# Side-chain swaps in a minibinder against an ArsR family regulator

The starting design was a helical minibinder of 92 residues, modelled against a bacterial transcriptional regulator of the ArsR family.

Target sequence: MASRTASPLLHPDESEIDFFAVLSALCDPVRLSIVRALDQRTEVACGTFDLPVAKSALSRHFRVLRESGLIRQRDDGTRRLNTLRRDELDRRFPGFLDLVLREAAR

Starting binder sequence: RYRLKPSFKNKKAKELLNNKKFKKNLETYLLIAKVFIEYFEEQGVSSIEDLKKEFKKFQKEIFKSKGTDDEDYQELIKLLESRDITIEIEKE

A model of the two together, with the target as the first chain:
């Protein structure tokens, strides 16, 4: 009597966000660039990012960010939309994201 | 306040800085490592020995991710793990 329901977009709950998973996800120049872009906008479609990587690699980068808890994704038909989970990250790790963004801007 | 300074085992390792992609990967690693150290310092960890202990934990976690990361990033992680590149924590 086991059942399994597949979910296409797995997001950790706020309390499940792991600090080292967040650090690992940020420790890539492409993923850091995505987070910086999302900090300046409210919601950005995957196709809007102008990044120097193959589309298959880009899809993996978004998955790593989603599963780390840095971003939330939702599908709206033909597009996948991304938002930075800033309020949740600020509650979970006060001041951390601001440090990342400040250092990245130098 | 602290800075992280890379040291290279030999000229071959240092010449990797001429590769723009490799240099960007190293710069990103150093940026996140610095943020990690600063965050722990703000949490009240002030001794250099305690910060070095936390930095080793950071490195261990990053090294664990090497099988799931981009192949270009994996080259950097390999060199850090082998100590061809080492990171020194210095008080600024």
């Amino acid at each position: 009597m086991a059942s399994r329901t597949a979910s296409p977009l797995l997001h950790p709950d706020e309390s499940e966000i792991d600090f080292f998973a967040v650090l690992s996800a940020l420790c890539d120049p492409v993923r850091l660039s995505i987070v910086r872009a999302l900090d300046q906008r409210t919601e950005v479609a995957c196709g809007t990012f102008d990044l120097p990587v193959a589309k298959s690699a880009l899809s993996r980068h978004f998955r790593v960010l989603r599963e780390s808890g840095l971003i939330r994704q939702r599908d709206d038909g033909t597009r996948r939309l991304n938002t930075l989970r800033r309020d949740e990250l600020d509650r979970r790790f006060p001041g951390f994201l601001d440090l990342v963004l400040r250092e990245a801007a130098r | 306040r602290y800075r992280l300074k890379p040291s290279f085992k030999n000229k071959k390792a240092k010449e990797l800085l001429n590769n723009k992609k490799f240099k960007k990967n190293l710069e990103t690693y150093l940026l996140i490592a610095k943020v990690f150290i600063e965050y722990f310092e703000e949490q009240g960890v002030s001794s250099i020995e305690d910060l070095k202990k936390e930095f080793k934990k950071f490195q261990k976690e990053i090294f664990k991710s090497k099988g799931t990361d981009d192949e270009d990033y994996q080259e950097l992680i390999k060199l850090l793990e082998s100590r061809d590149i080492t990171i020194e924590i210095e008080k600024e």

Binder helix 2 supplied most of the interface. Its Thr28 and Ile32 lay against target Cys27, while its Val35, Phe36 and Tyr39 covered a hydrophobic surface formed by target Phe19, Phe20, Leu23, Phe93, Phe96, Leu99 and Val100. Binder Lys34 formed a salt bridge with target Glu103, and binder helix 3 ran past target Phe20, Leu23 and Ser24.

All structures were predicted, and every binding outcome was computed from them rather than measured. Each round applied several swaps to the template, the best binder up to that point.

## The hydrophobic surface and its rim

Round 1 combined Val35Glu and Phe58Tyr. The valine had touched target Phe96, Leu99, Val100 and Glu103, and the phenylalanine target Leu23. Predicted binding was weaker. The tyrosine kept its partner, but the glutamate retained only Leu99 and Val100, probably because a carboxylate suited neither the nonpolar surface nor the nearby Glu103.

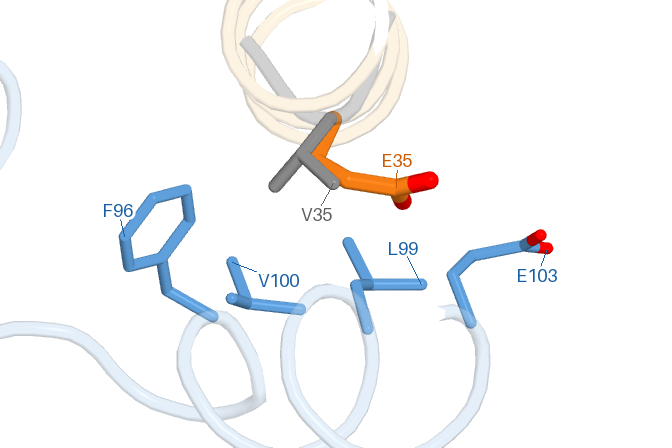
Val35Glu beside target Phe96, Leu99, Val100 and Glu103, with the old side chain gray, the new one orange and target residues blue. In every panel, a dashed line is a polar contact in that particular model; some don't hold up in repeat predictions, and the text doesn't count them.

Round 2 paired Arg1Ala, at a loop position without steady target contact, with Ser65Phe, replacing a hydrogen-bond partner of target Ser24. The variant ranked higher and became the template. From helix 3, the new ring rested on target Phe20, Ala21 and Ser24, and binder Tyr39 gained a hydrogen bond to the backbone of target Pro94. Added nonpolar coverage was the likely reason, although neither swap was tested alone.

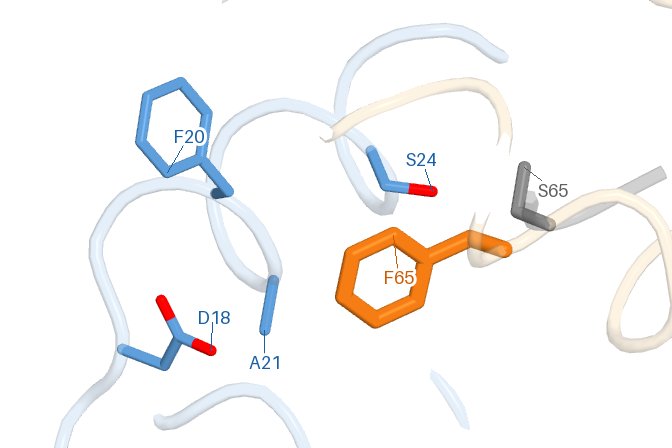
Ser65Phe with target Asp18, Phe20, Ala21 and Ser24.

Round 3 introduced Thr28Asp, Ile62Gly and Asp69Glu. On the target, the threonine had touched Cys27, Asp28 and Pro29, the isoleucine Leu23 and Ser24, and the aspartate Arg31. The set was computed to be strongly unfavorable. The new aspartate kept only Pro29, the glycine grazed Ser24, and the glutamate paired with target Arg60. Lost packing, a helix loosened by glycine and an acid near target Asp28 could each have contributed.

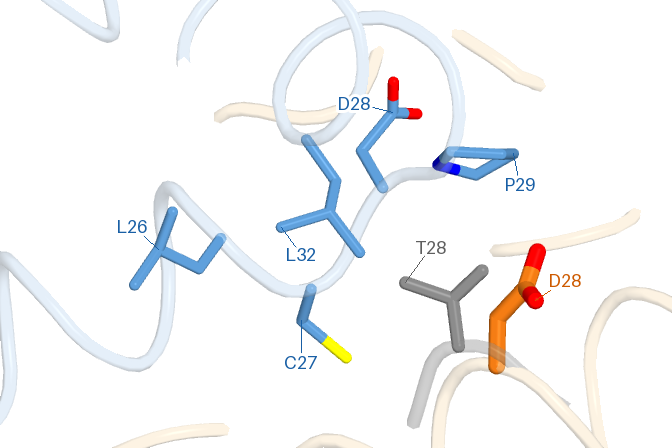
Thr28Asp with target Cys27, Asp28 and Pro29.

Round 4 tested Leu31Glu and Val35Glu. The leucine had met target Leu32, Glu103 and Ala104, and the valine the patch around target Phe96. The result was expected to be a weaker binder. Binder Glu31 formed a salt bridge with target Arg36, but binder Glu35 again missed Phe96, and the bridge to target Glu103 disappeared. The new ion pair apparently could not repay the lost nonpolar contact.

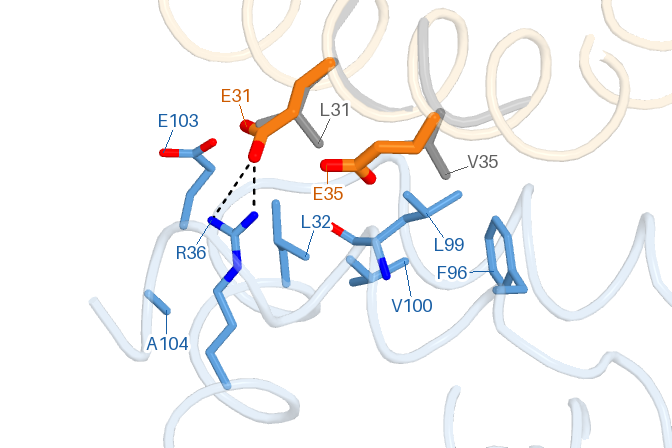
Leu31Glu and Val35Glu with target Leu32, Arg36, Phe96 and Glu103.

Round 5 made Ile32Thr, Glu38Phe and Phe65Val. The isoleucine had touched target Leu23, Leu26 and Cys27, the glutamate lay near target Glu103, and the phenylalanine covered target Phe20, Ala21 and Ser24. This variant ranked lower. Binder Phe38 reached target Leu99 and Glu103, but the threonine lost Leu26 and the valine kept only Ser24, suggesting that both were too small.

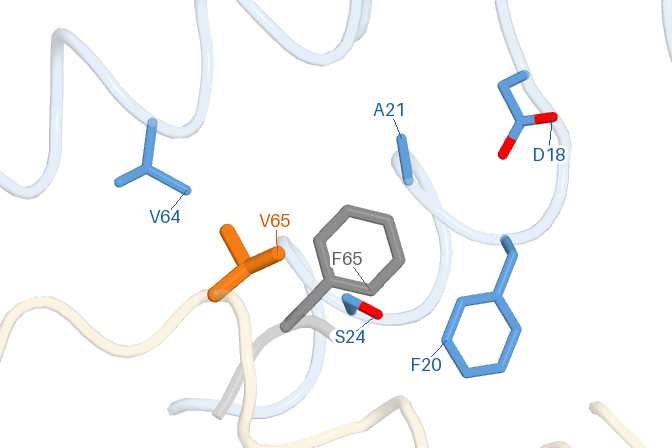
Phe65Val with target Phe20, Ala21 and Ser24.

## The aromatic cluster and the surface around target Leu26

Round 6 combined Leu31Asn, Tyr39Phe and Glu61Thr. The tyrosine had sat among target Phe19, Phe93, Phe96 and Leu99, the leucine by target Leu32, Glu103 and Ala104, and the glutamate against target Phe20. The swaps were predicted to be damaging. The phenylalanine and threonine preserved their packing partners, but the hydrogen bond to target Pro94 went with the hydroxyl. The asparagine traded packing for a hydrogen bond to target Arg106, plausibly a poor exchange.

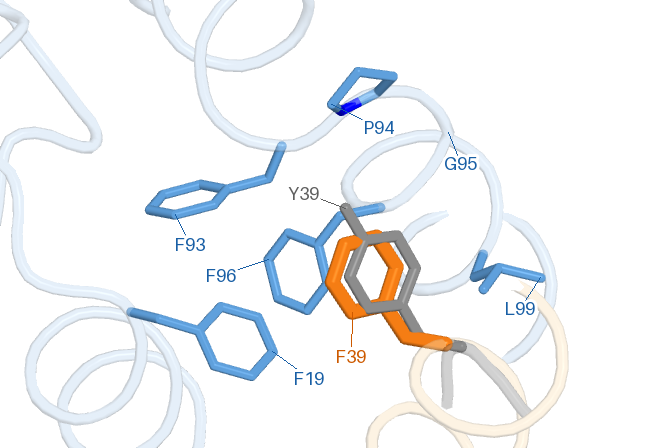
Tyr39Phe with target Phe19, Phe93, Pro94 and Phe96.

Round 7 brought Ile32Ala, Tyr39Leu and Glu61Leu to positions that had faced, respectively, the target's Leu26 region, aromatic cluster and Phe20. Predicted binding was much weaker. The binder could not be placed reliably, so its new contacts were unknown. Shrinking two central side chains may have removed too much hydrophobic surface.

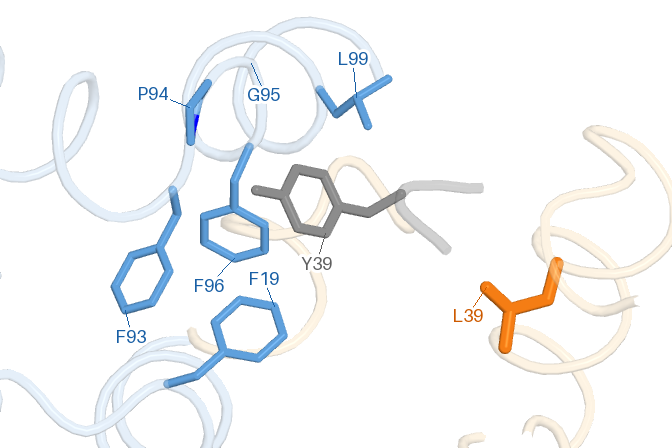
Tyr39Leu laid onto the template's pose, with target Phe19, Phe93, Phe96 and Leu99.

In round 8, Ile32Tyr replaced the residue on target Leu23, Leu26 and Cys27, and Phe65Ile the ring over target Phe20, Ala21 and Ser24. The design ranked far lower. The tyrosine hydrogen-bonded to the Leu26 backbone and reached target Leu32 and Val100 but left Leu23, while the new isoleucine held only Ser24. Contact with target Phe20 and Leu23 seemed to be worth more than these gains.

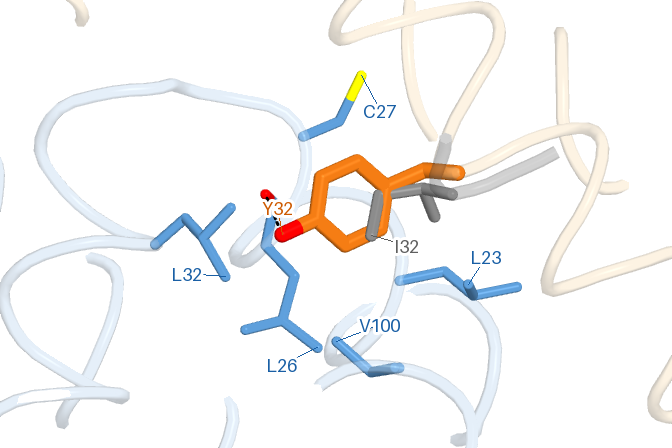
Ile32Tyr with target Leu23, Leu26, Cys27, Leu32 and Val100.

## The charged edge

Round 9 introduced Glu54Lys, Asp69Glu and Asp84Glu. Of the old residues, only Asp69, in a binder loop, had a steady partner, target Arg31. The combination was predicted to be advantageous, and all three swaps entered the template. Binder Glu69 bridged both Arg31 and Arg60 of the target, despite lying near its acidic Asp28. Binder Phe40 also met target Phe19, while the hydrogen bond to target Pro94 was lost. The longer acid's reach was a plausible cause, but it was not isolated and had not rescued round 3.

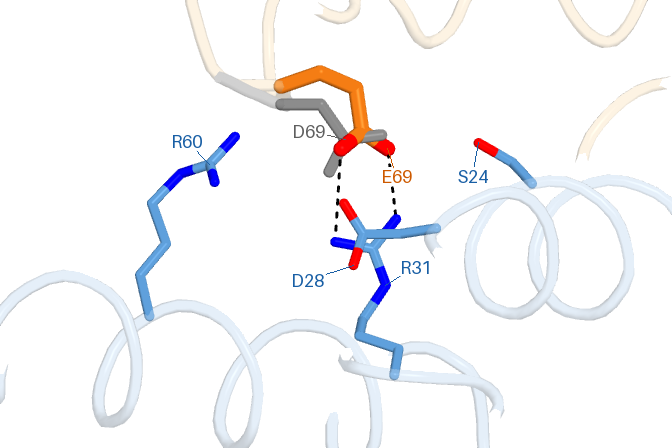
Asp69Glu with target Ser24, Asp28, Arg31 and Arg60.

## Around target Phe19, Phe20 and Leu23

Round 10 paired Tyr39Trp, at the target's aromatic cluster, with Phe58Ile, whose old ring had touched target Leu23. The pair was computed to be highly unfavorable. The tryptophan kept the cluster contacts and hydrogen-bonded to target Pro94, but the isoleucine shifted to target Phe20. Binder Ile32 lost Leu23 and binder Phe36 lost Phe20, suggesting that the altered shapes disturbed neighboring packing.

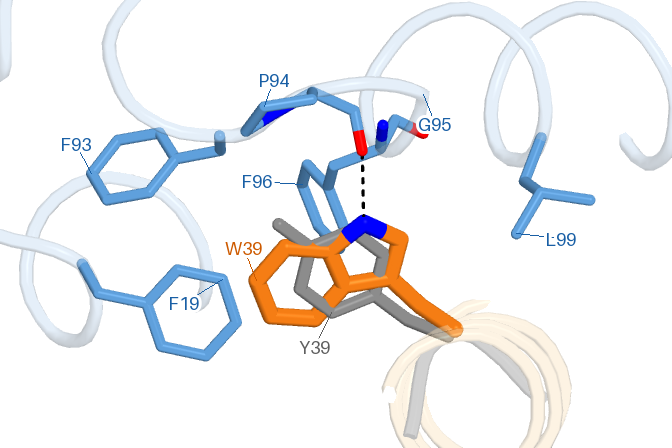
Tyr39Trp with target Phe19, Phe93, Pro94 and Phe96.

Round 11 made Phe36Val, Tyr39Ile and Phe58Trp. Binder Phe36 had spanned target Phe19, Phe20 and Leu23, with the other two residues on the aromatic cluster and Leu23, respectively. A much weaker binder was expected. The valine kept only Leu23 and the isoleucine only target Phe96. Although the tryptophan added Phe20, the short, branched side chains probably could not replace the broad rings.

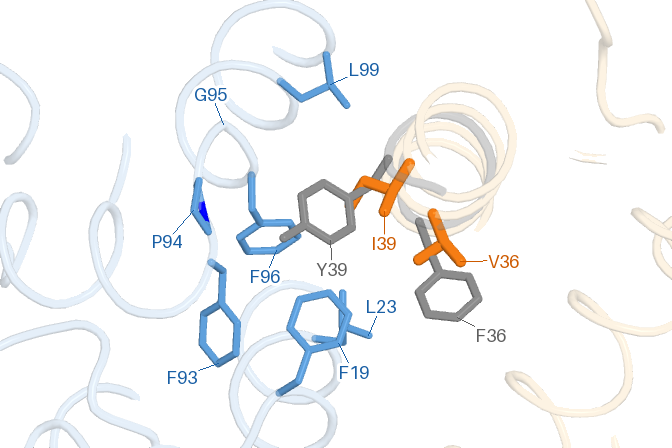
Tyr39Ile and Phe36Val with target Phe19, Leu23, Phe93 and Phe96.

Round 12 combined Lys34Arg, at the salt bridge to target Glu103, with Tyr39Phe at the aromatic cluster and Phe65Leu over target Phe20, Ala21 and Ser24. Predicted binding weakened. The bridge and cluster contacts survived, but the arginine lay near target Arg106, and the leucine, like valine and isoleucine before it, reached only Ser24. Charge repulsion and reduced coverage were both possible causes.

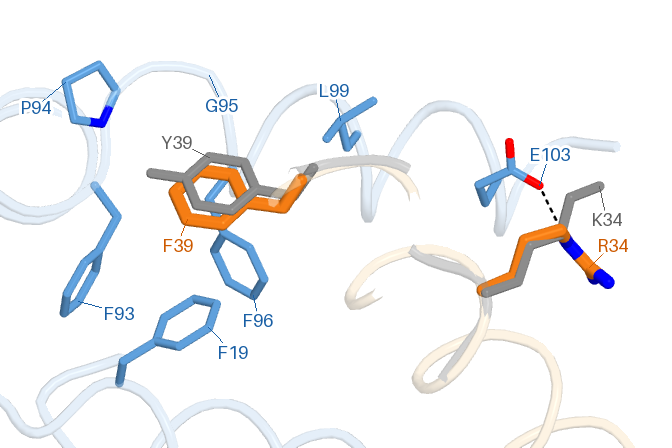
Tyr39Phe and Lys34Arg with target Phe19, Phe93, Phe96 and Glu103.

Round 13 tested Lys34Arg, Phe36Tyr and Phe40His. The lysine had paired with target Glu103, and both phenylalanines had touched target Phe19. The set was predicted to be severely damaging. No dependable model of the complex emerged, so contacts could not explain the result, though polar groups may have been costly to bury on this hydrophobic surface.

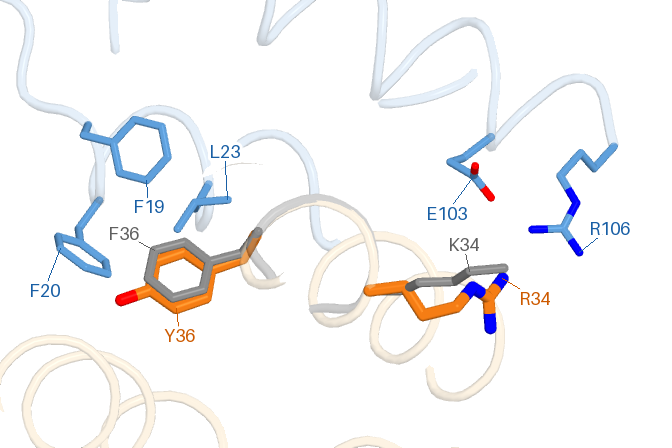
Phe36Tyr and Lys34Arg with target Phe19, Phe20, Leu23, Glu103 and Arg106.

Round 14 joined Lys34Arg, again opposite target Glu103, to Phe36Trp, enlarging the ring on target Phe19, Phe20 and Leu23. The variant ranked below the template. The tryptophan lost Phe20, and the arginine kept its bridge but again approached target Arg106. These changes apparently outweighed gains elsewhere, including a salt bridge from binder Asp70 to target Arg60.

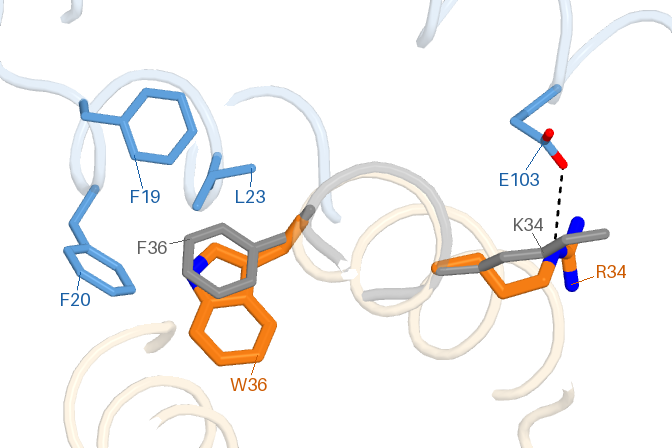
Phe36Trp and Lys34Arg with target Phe19, Phe20, Leu23 and Glu103.

Round 15 introduced Asn25Glu, Phe58Tyr and Glu61Gln. The asparagine had brushed target Pro29, and the other two had rested on target Leu23 and Phe20, respectively. The change was computed to be unfavorable. All three positions kept their partners, leaving no clear explanation, although binder Lys66 now lay near the like-charged target Arg31.

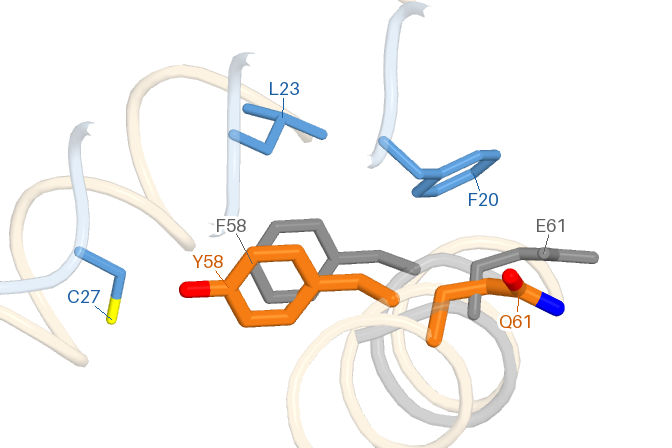
Phe58Tyr and Glu61Gln with target Phe20, Leu23 and Cys27.

Round 16 made Ile32Arg, Glu42Ser and Ile62Asp. Both isoleucines had contacted target Leu23, and the glutamate target Leu99. Predicted binding was far weaker. The arginine lost target Leu26, the serine had no steady partner, and the aspartate only skimmed target Ser24. Binder Lys24 and Thr28 also left target Pro29. Placing two charges against a largely nonpolar surface was the likely cost.

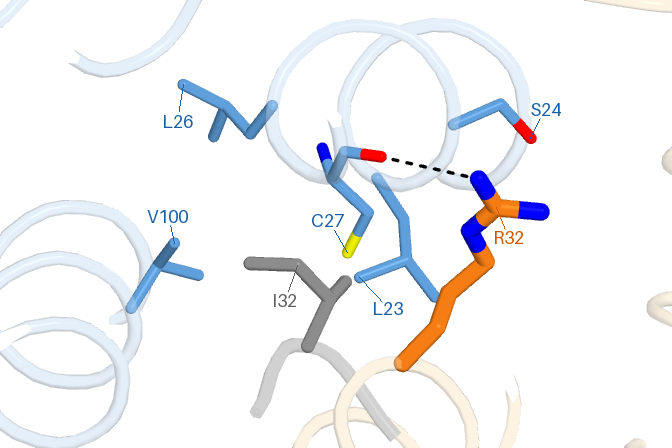
Ile32Arg with target Leu23, Leu26 and Cys27.

## The flanks near target Glu103 and Arg60

Round 17 combined Lys34Tyr, Glu38Pro and Glu69Pro. Binder Lys34 and Glu38 had faced target Glu103, and binder Glu69 had bridged target Arg31 and Arg60. The design ranked much lower, and its placement on the target was uncertain. Proline may have disrupted helix 2, compounding the removal of two salt-bridging side chains.

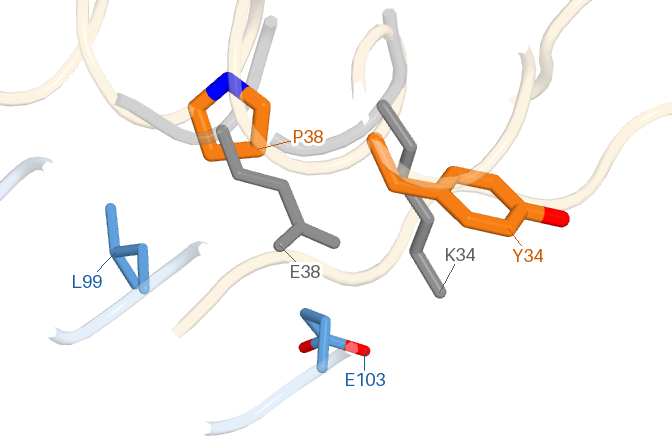
Lys34Tyr and Glu38Pro with target Leu99 and Glu103.

Round 18 paired Thr68His with Asp70Gln. The threonine had made glancing contact with target Arg60, and the aspartate lay near target Asp28. The swaps were predicted to be tolerated, ranking about level with the template, and were not carried forward. The histidine hydrogen-bonded to target Ser24 and touched target Ala25 and Val64, while the glutamine met target His61. The added contacts did not explain why the rank stood still.

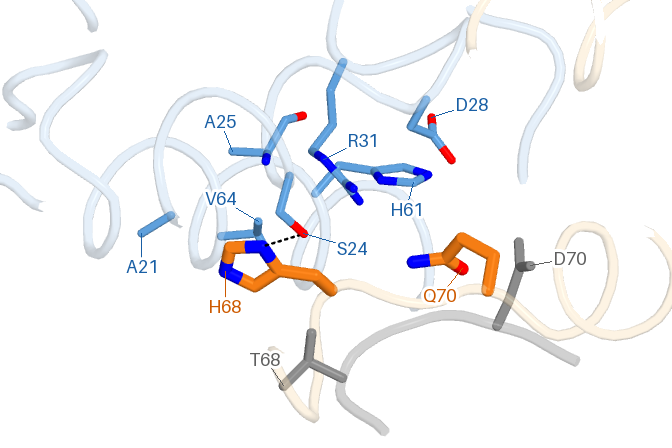
Thr68His and Asp70Gln with target Ser24, Ala25, Asp28, His61 and Val64.

Round 19 tested Lys34His and Val35Leu. The lysine had paired with target Glu103, and the valine had fitted among target Phe96, Leu99, Val100 and Glu103. The variant was expected to bind more weakly. The histidine found no steady partner, the leucine kept only Leu99 and Val100, and binder Leu31 lost target Glu103 and Ala104. The missing salt bridge and a poorer fit of the larger side chain may both have mattered.

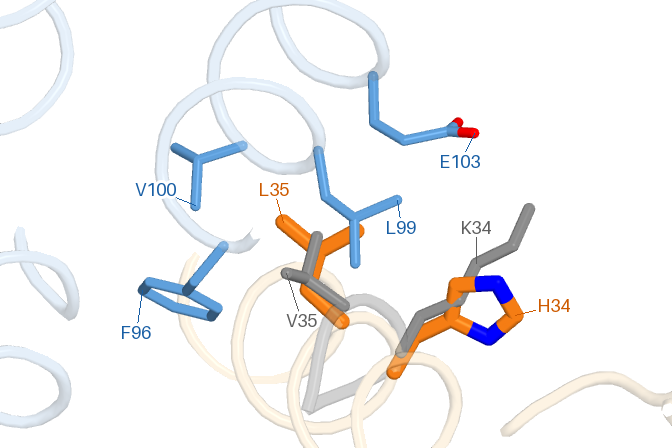
Val35Leu and Lys34His with target Phe96, Leu99, Val100 and Glu103.

## The whole interface

The best design overall was the template from round 9, which carried Arg1Ala, Glu54Lys, Ser65Phe, Asp69Glu and Asp84Glu. It ranked higher than the starting design, and its interface was predicted with confidence.

Final binder sequence: AYRLKPSFKNKKAKELLNNKKFKKNLETYLLIAKVFIEYFEEQGVSSIEDLKKKFKKFQKEIFKFKGTEDEDYQELIKLLESREITIEIEKE

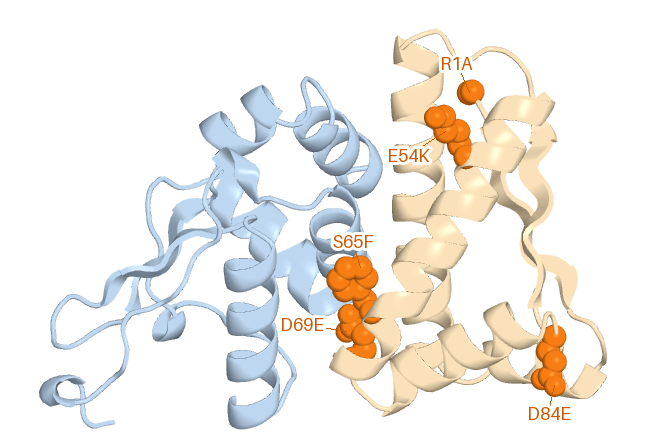
The final complex, with the target pale blue, the binder pale orange and side chains that differ from the start as orange spheres.

Because swaps always came in groups, the preferences of single positions remained inferences. The predictions favored a closely fitted hydrophobic face on binder helix 2: Leu31 by target Ala104, Ile32 on target Leu23, Leu26 and Cys27, a compact Val35 against target Phe96, and the rings of Phe36 and Tyr39 on the target's phenylalanines. On binder helix 3, they favored Phe58 and Ile62 over target Leu23, and a phenylalanine at position 65 that could reach target Phe20 and Ala21. Charge fitted best at the edges, with binder Lys34 opposite target Glu103 and binder Glu69 between target Arg31 and Arg60.

The predictions argued against charged or polar replacements at binder positions 31, 32, 35 and 62, against shrinking or enlarging the central hydrophobic side chains, and against proline within helix 2. Above all, they favored keeping the target's nonpolar surface covered over trading that coverage for new hydrogen bonds or salt bridges.